Mutating a nanobody against the sporulation protein YabP

Target, YabP from an unclassified Candidatus Arthromitus (possibly one domain of the protein): MEHKKDNSTELTKKSNILLENRRNISISGVFEVLSFDDEKVTLNTVLKKLEIIGNNLKISKLDLKNGEISITGNINECRYLDDKKVKSEKSKFSLVKKLLGKNK

Starting binder, a nanobody (VHH) of 118 residues: QVQLQESGGGLVQPGGSLRLSCAASGSIFGIYIMGWYRQVPGKERELVATILSGGYTSFADSARGRFTISRGNAKNTVYLQMNNLKPEDTAVYYCWSLRDGSTGSQTWGQGTQVTVSS

A model of the two together, with the target as the first chain:
């Protein structure tokens, strides 16, 4: 098994999550914001993609140079998204069929 | 500091269209997200649409399918195209930006009134 990422990279990279009163979540190890709306924020982190689900979500601080973000709102769910290529193929096929059906 | 200037609001009949513009000036380097919120008196501001620096867009359910958000050639201007307007779209629309940096992350415009009435 060969990996381009070595163990020292994984061991030295950290991503922490601090959830305060379910109203404020601070995350480190963030590379970029992938999407943002009032119910969902999706982040690319050193530990894979992270999805924050809630209501009235606002980004209160963004400092990607230091890999940090703070989000306020009503926080319901925080989940990591692993690679799901098999499901993506089915989703792509379903999307293509939907677009072809629009040719009506 | 970033300054945001909205334009394009006004009175329109139901079913009509408006195009809002927002120009950012000042310390615009590092703006990562731009977007639009709206507010009806007595209610919280609600997100309408966002556009990220990479070009990805997101919309609130109330706007999806009727509104589009785009960026101008200079990437410091954002447009909200609003089609098939309804009376419930009546609100003050605020341009909003989020800058990547350690302090002063977000900026609000002064707002532009949109009124949908026959």
């Amino acid at each position: 098994m060969e990996h381009k990422k070595d163990n020292s990279t994984e061991l030295t990279k950290k991503s922490n999550i601090l959830l305060e009163n379910r109203r404020n979540i601070s995350i480190s190890g963030v590379f970029e914001v992938l999407s943002f709306d009032d119910e969902k924020v999706t982040l690319n982190t050193v530990l894979k993609k992270l999805e924050i689900i809630g209501n009235n979500l606002k980004i209160s601080k963004l400092d990607l140079k230091n890999g940090e973000i703070s989000i306020t709102g009503n926080i319901n769910e925080c989940r990591y998204l692993d690679d799901k290529k098999v499901k993506s193929e089915k989703s792509k096929f379903s999307l293509v069929k939907k677009l072809l059906g629009k040719n009506k | 500091q970033v300054q945001l200037q909205e334009s394009g609001g006004g009175l329109v009949q139901p079913g009509g269209s408006l195009r809002l513009s927002c120009a950012a000036s000042g310390s615009i380097f590092g703006i990562y997200i731009m977007g639009w919120y709206r507010q009806v008196p007595g209610k919280e501001r609600e997100l309408v649409a966002t556009i990220l620096s990479g070009g990805y867009t997101s919309f609130a359910d109330s706007a999806r399918g009727r509104f589009t958000i785009s960026r101008g050639n200079a990437k410091n201007t954002v447009y909200l195209q609003m089609n098939n307007l309804k009376p419930e779209d009546t609100a003050v629309y605020y341009c909003w930006s989020l800058r990547d940096g350690s302090t002063g992350s977000q900026t609000w415009g002064q707002g532009t009134q949109v009124t949908v009435s026959s």

The site spans two stretches of the target, E32 to E39 and N56 to K65, both largely in strands. They mix hydrophobic side chains, including V33, L34, F36, I59, L62 and L64, with polar and charged ones. Numbering runs sequentially along each chain and does not follow an antibody scheme.

At the start, binder Y32 lies against target V33, L62 and L64, and binder I33, T50 and W96 gather around target F36. Binder L52 covers target V33 and L34, while binder L98 meets target I59 and L62. All three binding loops, CDR1, CDR2 and CDR3, form hydrogen bonds to the target's backbone.

Each variant is compared with the parent, meaning the best design so far, and all mutations are in the binder. Every structure and outcome here is a computed prediction, untested by experiment.

1. What does Q to D at position 106, in CDR3, do? Result: Computed binding goes up, and this variant becomes the parent. The glutamine only grazes target I59, whereas the aspartate forms a salt bridge with target K58. A hydrogen bond from binder E44 to target N56 disappears, but the new pairing of opposite charges appears to outweigh that loss.

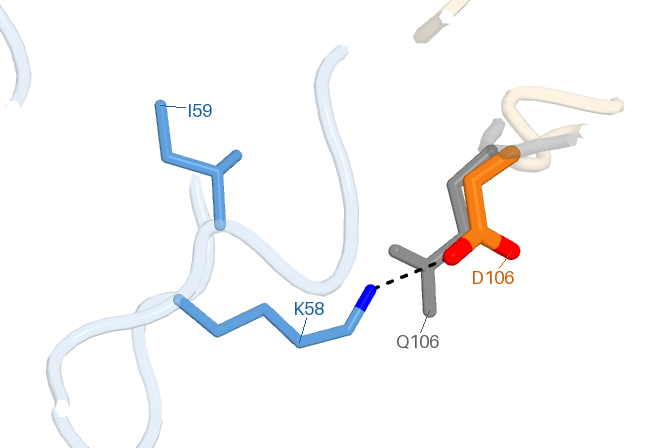
Q to D at position 106 beside target K58 and I59, with the old side chain gray, the new one orange and target residues blue. Only one of the repeated predictions is pictured each time, with dashes for its possible hydrogen bonds; the discussion ignores those that don't recur across predictions.

2. What happens with Y to A at position 32, in CDR1, together with D to E at position 106? Result: The variant scores far below the parent. Binder Y32 forms a hydrogen bond to the backbone of target V33 and rests against V33, L62 and L64; alanine keeps only a faint contact with L62. Glutamate preserves the salt bridge to target K58. The missing tyrosine is therefore the likelier cause, although this pair does not separate the two effects.

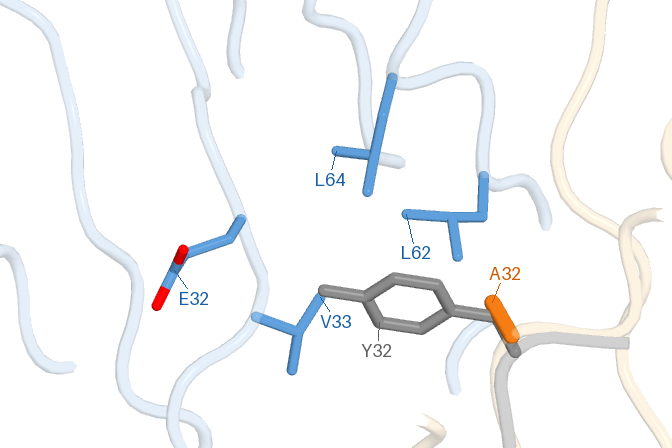
Y to A at position 32, with target E32, V33, L62 and L64.

3. How does T to E at position 50, in CDR2, fare? Result: It is expected to hurt greatly. The threonine sits against target F36 and makes a hydrogen bond to its backbone. With glutamate, the binder cannot be placed reliably, so the new contacts are unknown. A longer, charged side chain plausibly fits poorly between an aromatic ring and the acidic target D37.

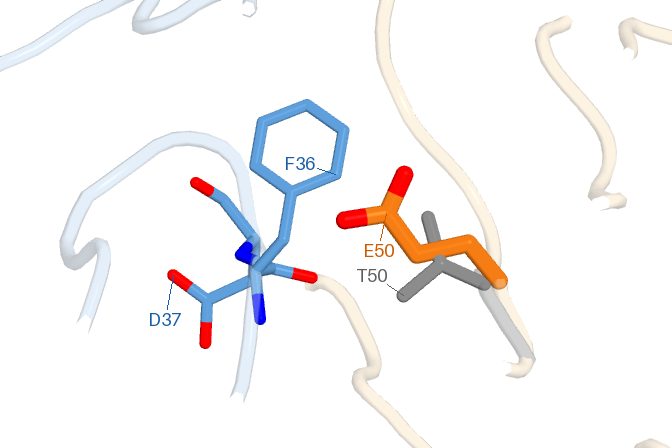
T to E at position 50, overlaid on the parent's pose, with target F36 and D37.

4. What follows from G to Y at position 101, in CDR3? Result: Computed binding goes down sharply. The glycine makes a backbone-to-backbone hydrogen bond with target L62. Tyrosine loses that bond and merely brushes target L62 and D63. Glycine has no side chain and can adopt unusual backbone angles, so it may permit a close approach that a bulky residue prevents.

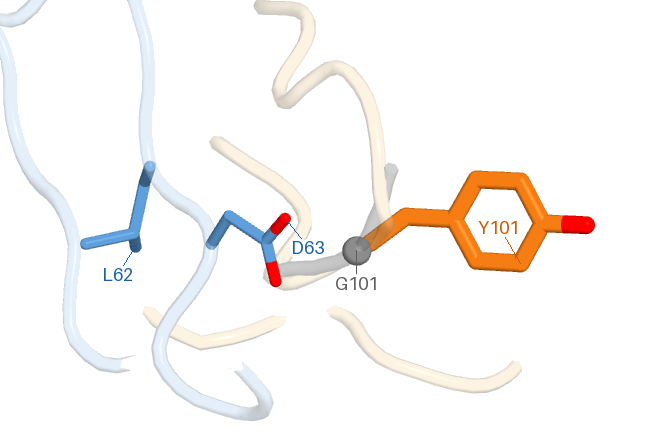
G to Y at position 101, with target L62 and D63.

5. What about R to E at position 99 with D to E at position 106, both in CDR3? Result: The variant is about level with the parent, which stays. Position 99 has only marginal contact with target L62 whichever charge it carries, and binder E106 still pairs with target K58. Either acid seems acceptable at 106, which adds to the suspicion that position 32 drives the drop in variant 2.

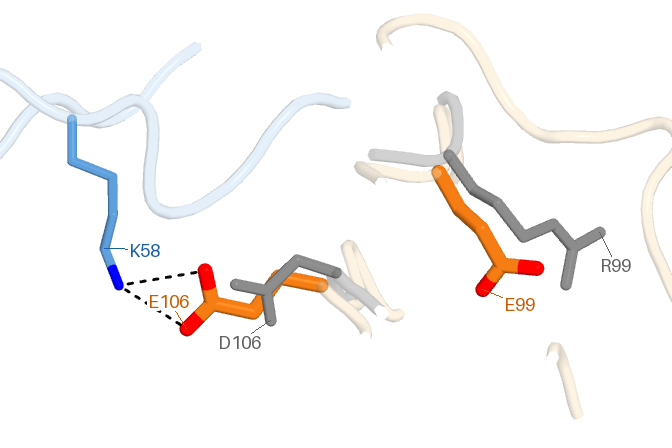
D to E at position 106 and R to E at position 99, with target K58.

6. Does G to N at position 54, in CDR2, change the prediction? Result: Hardly at all, and the mutation is not kept. The glycine has no lasting contact with the target. Asparagine reaches target E32, V33 and L34 but only skims them, apparently too lightly to matter.

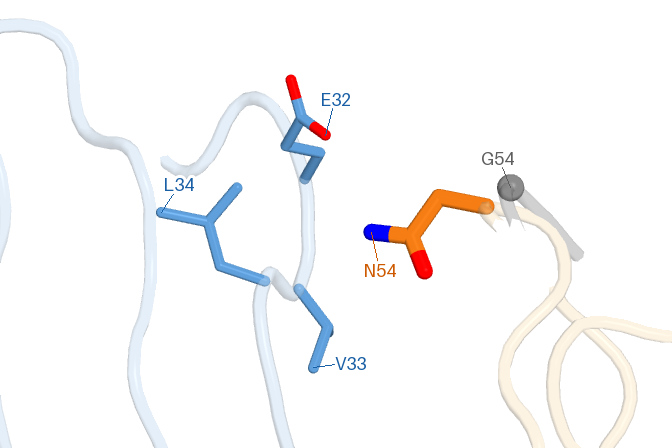
G to N at position 54, with target E32, V33 and L34.

7. What is the effect of Y to S at position 56, in CDR2? Result: The variant comes out ahead in the prediction and becomes the parent. The large tyrosine makes only glancing contact with target L34, while serine forms a hydrogen bond to that residue's backbone. A hydroxyl on a short side chain seems better placed to meet this strand than one at the far end of a ring.

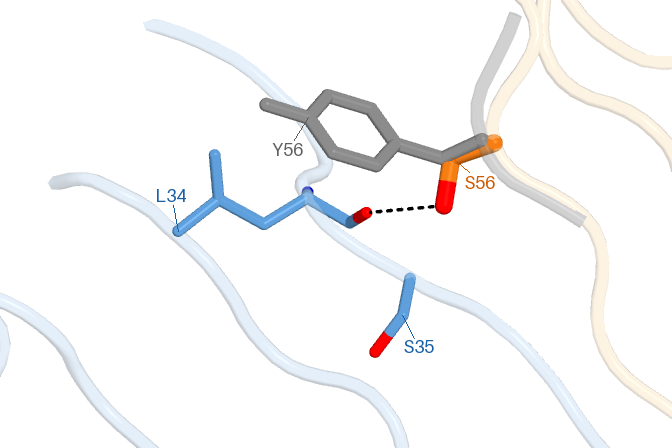
Y to S at position 56, with target L34 and S35.

8. How does I to T at position 28, in CDR1, compare? Result: Computed binding is essentially unchanged, so isoleucine stays. Neither residue holds a contact with the target, which probably explains why a smaller, more polar side chain makes little difference here.

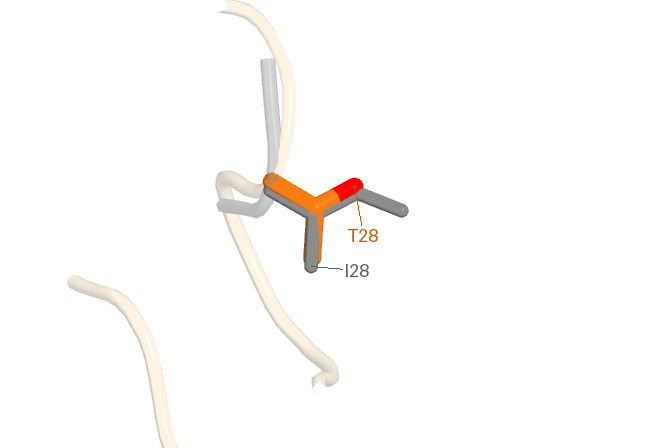
I to T at position 28, with no target residue near enough to draw.

9. What does D to K at position 106, in CDR3, do? Result: The variant is inferior by the score. The salt bridge to target K58 is gone, and the new lysine only grazes target I59. Both acids tried here make the bridge, while glutamine and lysine do not, so negative charge appears to be what this position contributes.

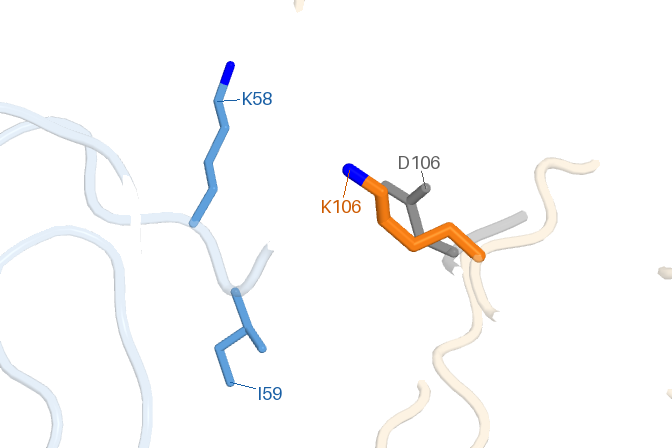
D to K at position 106, with target K58 and I59.

10. What happens with S to K at position 58, in CDR2? Result: It roughly ties with the parent and is not carried forward. The serine lies against target D37, and the longer lysine extends across target S35, F36 and D37. No salt bridge appears despite the nearby acid, and the broader contact brings no predicted gain.

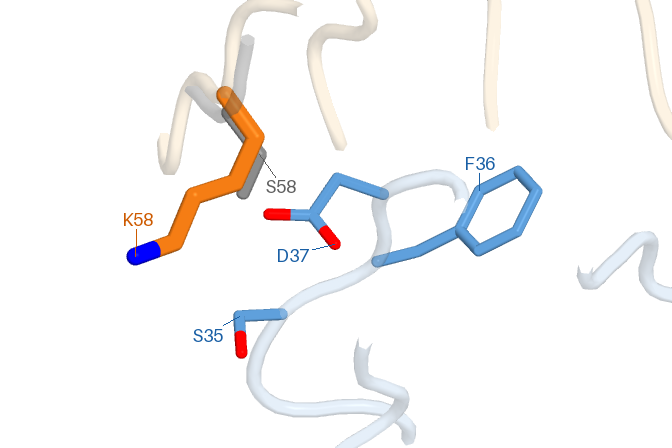
S to K at position 58, with target S35, F36 and D37.

11. How does Y to A at position 32, in CDR1, fare on its own? Result: It comes out behind in the prediction. Alanine again gives up the hydrogen bond to the backbone of target V33 and nearly all the contact with target V33, L62 and L64. This isolates the tyrosine's contribution. The drop is smaller than in variant 2, but that variant has another mutation and a different parent, so the gap cannot be assigned to one cause.

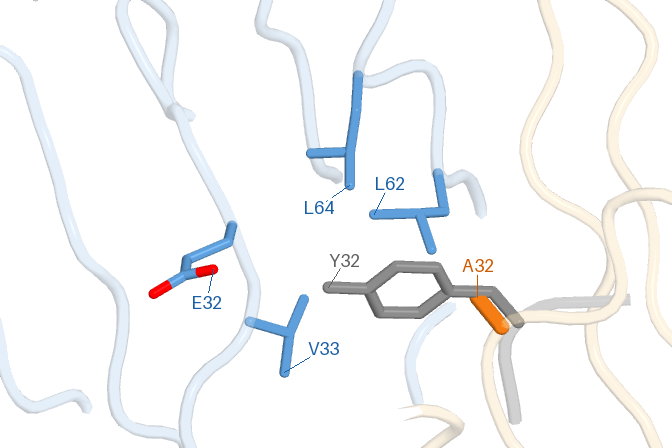
Y to A at position 32, shown against target E32, V33, L62 and L64.

12. What follows from L to K at position 52, in CDR2? Result: The variant scores far below the parent. In this parent, the leucine nestles against target V33, L34 and S35, whereas lysine scarcely reaches V33 and L34. Binder T50 also loses its hydrogen bond to the backbone of target F36. Binder E44 regains its bond to target N56, and binder D61 is no longer close to the like-charged target E39, but these do not compensate. A charge on this largely hydrophobic patch may shift the way the whole binder sits.

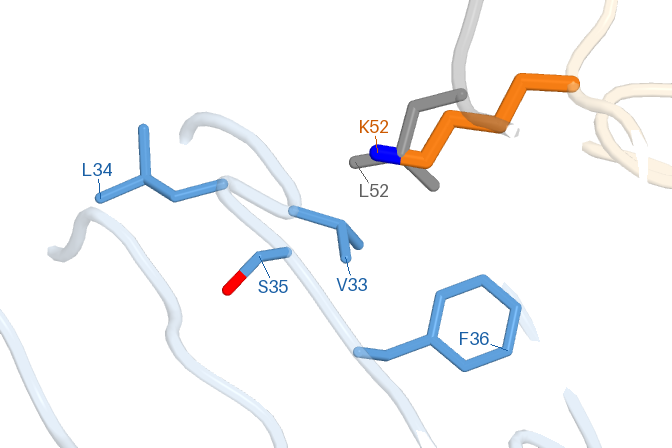
L to K at position 52, with target V33, L34, S35 and F36.

13. What about G to N at position 30, in CDR1, with G to S at position 54, in CDR2? Result: The variant is superior by the score, and both mutations pass into the new parent. Neither position has a stable contact with the target before or after, so contacts do not explain the gain. Replacing glycines might make the loops less flexible, but that is conjecture, and neither mutation can be credited alone.

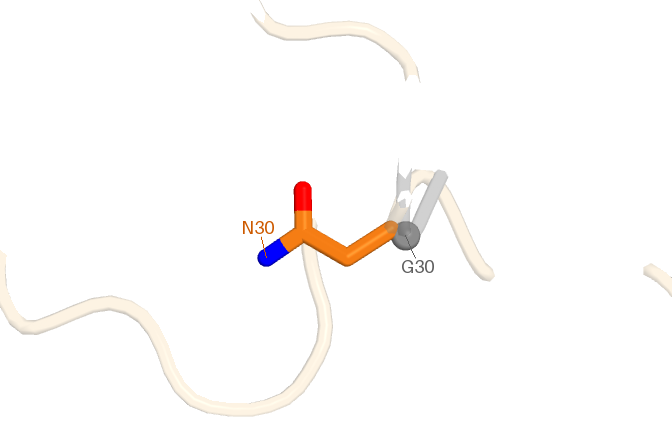
G to N at position 30, with no target residue close enough to show.

14. What is the effect of F to S at position 29, in CDR1, with S to Y at position 105, in CDR3? Result: Computed binding holds about steady, and neither mutation is kept. Position 29 makes no persistent target contact in either form. Binder S105, which bonds to the backbone of target L62 in the starting design, only brushes target S60 in this parent. Tyrosine leans on target K61, with no net benefit for the pair.

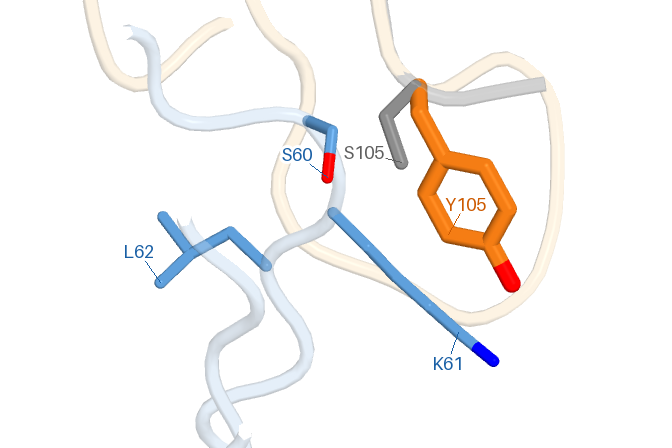
S to Y at position 105, with target S60, K61 and L62.

15. How do S to E at position 58, in CDR2, and D to Y at position 100, in CDR3, fare together? Result: They are expected to hurt badly. In this parent, binder S58 forms a hydrogen bond to the backbone of target F36. Binder D100 rests against target L64 and bonds to its backbone, despite lying near the like-charged target D63. The variant has no trustworthy bound arrangement. Lost hydrogen bonds, a new acid near target D37 or the bulk of tyrosine could each contribute, and the pair cannot tell them apart.

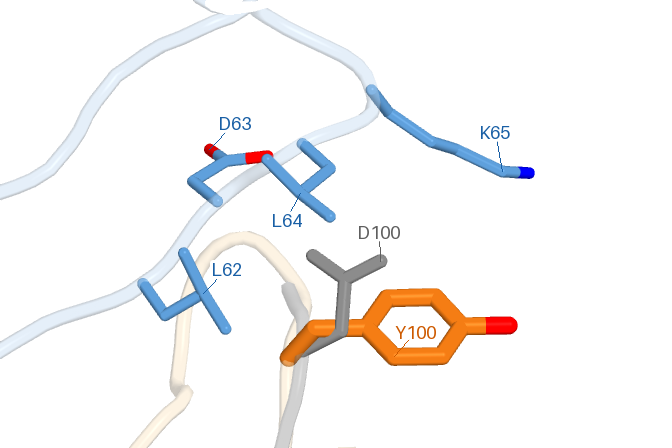
D to Y at position 100, with target L62, D63, L64 and K65.

16. What happens with L to F at position 52, in CDR2, plus W to F at position 96, in CDR3? Result: The variant comes out far behind in the prediction. The parent's leucine covers target V33, L34 and S35, and its tryptophan lies against target F36. The variant's placement is too uncertain to describe new contacts. Both replacements are hydrophobic, which suggests that size and shape matter at one or both positions.

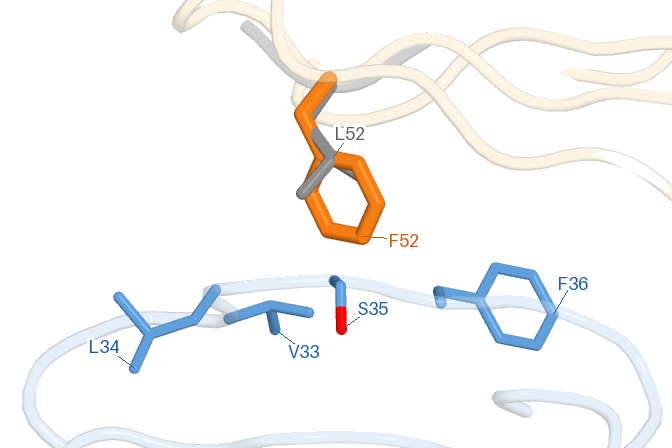
L to F at position 52, overlaid on the parent's pose, with target V33, L34, S35 and F36.

17. What does F to E at position 59, in CDR2, do? Result: The variant scores on a par with the parent, which is retained. Phenylalanine has only a slight contact with target D37, and glutamate has no consistent one. Elsewhere, binder L47 in the framework gains contact with target F36. Position 59 appears to be peripheral to the interface.

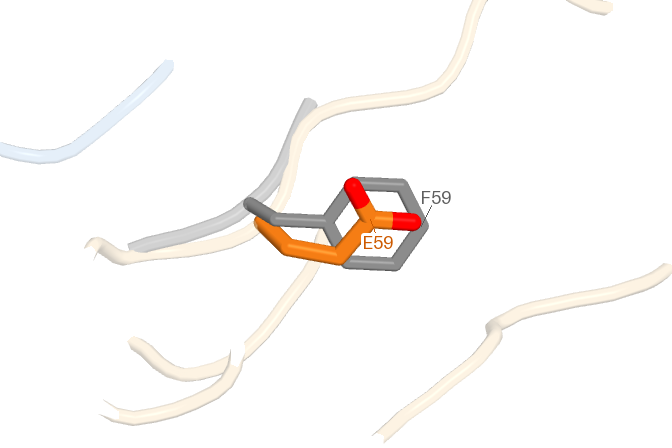
F to E at position 59, with no target residue within drawing range.

18. Does L to H at position 52, in CDR2, change the prediction? Result: Computed binding goes down steeply. Histidine forms a hydrogen bond to the backbone of target V33, and binder L47 gains contact with target F36, but the leucine's close fit over target V33, L34 and S35 is lost. Taken with the lysine variant and the phenylalanine pair, this suggests a need for a nonpolar side chain of leucine's shape, which a new hydrogen bond does not replace.

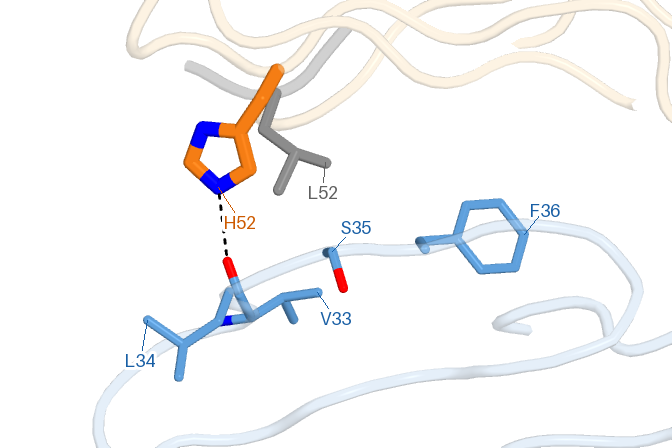
L to H at position 52, with target V33, L34, S35 and F36.

19. How does S to L at position 105, in CDR3, compare? Result: The prediction is about even, and the parent stays. Serine only skims target S60, whereas leucine settles against target S60 and K61. Meanwhile, the neighbouring binder D106 loses its salt bridge with target K58. The added contact and the lost bridge may cancel each other.

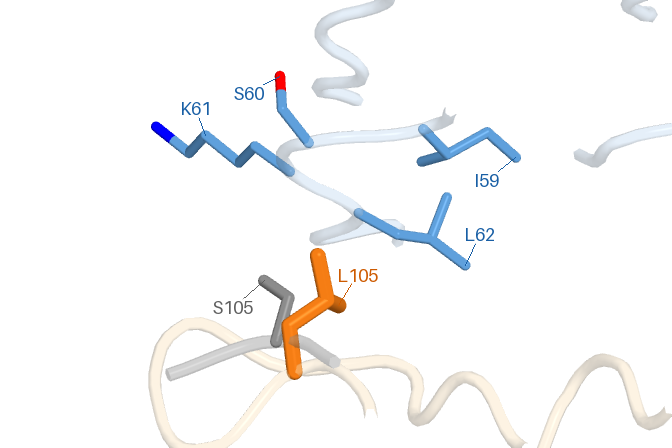
S to L at position 105, with target I59, S60, K61 and L62.

The best design overall is variant 13, which scores far above the starting nanobody and has a confidently predicted interface. It carries G to N at position 30, G to S at position 54, Y to S at position 56 and Q to D at position 106.

Final binder: QVQLQESGGGLVQPGGSLRLSCAASGSIFNIYIMGWYRQVPGKERELVATILSSGSTSFADSARGRFTISRGNAKNTVYLQMNNLKPEDTAVYYCWSLRDGSTGSDTWGQGTQVTVSS

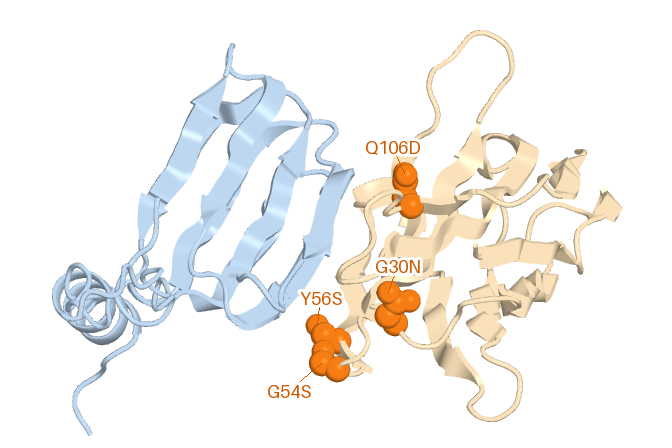
The whole final complex, with the target pale blue, the binder pale orange and side chains that differ from the start as orange spheres.

Against this target, the predictions favor a closely fitted hydrophobic centre. Single mutations support tyrosine at binder position 32, spanning target V33, L62 and L64, and leucine at 52, over target V33 to S35. Binder I33 and W96 meet target F36, and binder L98 meets target I59 and L62, though none of these is tested alone.

Around that centre, the predictions favor small residues that form hydrogen bonds to the target's backbone: threonine at binder position 50, serine at 56 and glycine at 101. Binder S58 and D100 make similar bonds, but their separate importance is less certain. An acid at binder position 106 is favored for pairing with target K58, which binder W108 also contacts. Binder N30 and S54 are favored as a pair, for reasons the contacts do not reveal, while positions 28, 29, 59, 99 and 105 appear tolerant of the replacements tried.

The changes to avoid, by these predictions, are an acid at binder position 50, a charged or polar residue at 52, removal of the ring at 32, bulk at 101 and positive charge at 106. The same goes for two combinations: glutamate at 58 with tyrosine at 100, and phenylalanine at both 52 and 96.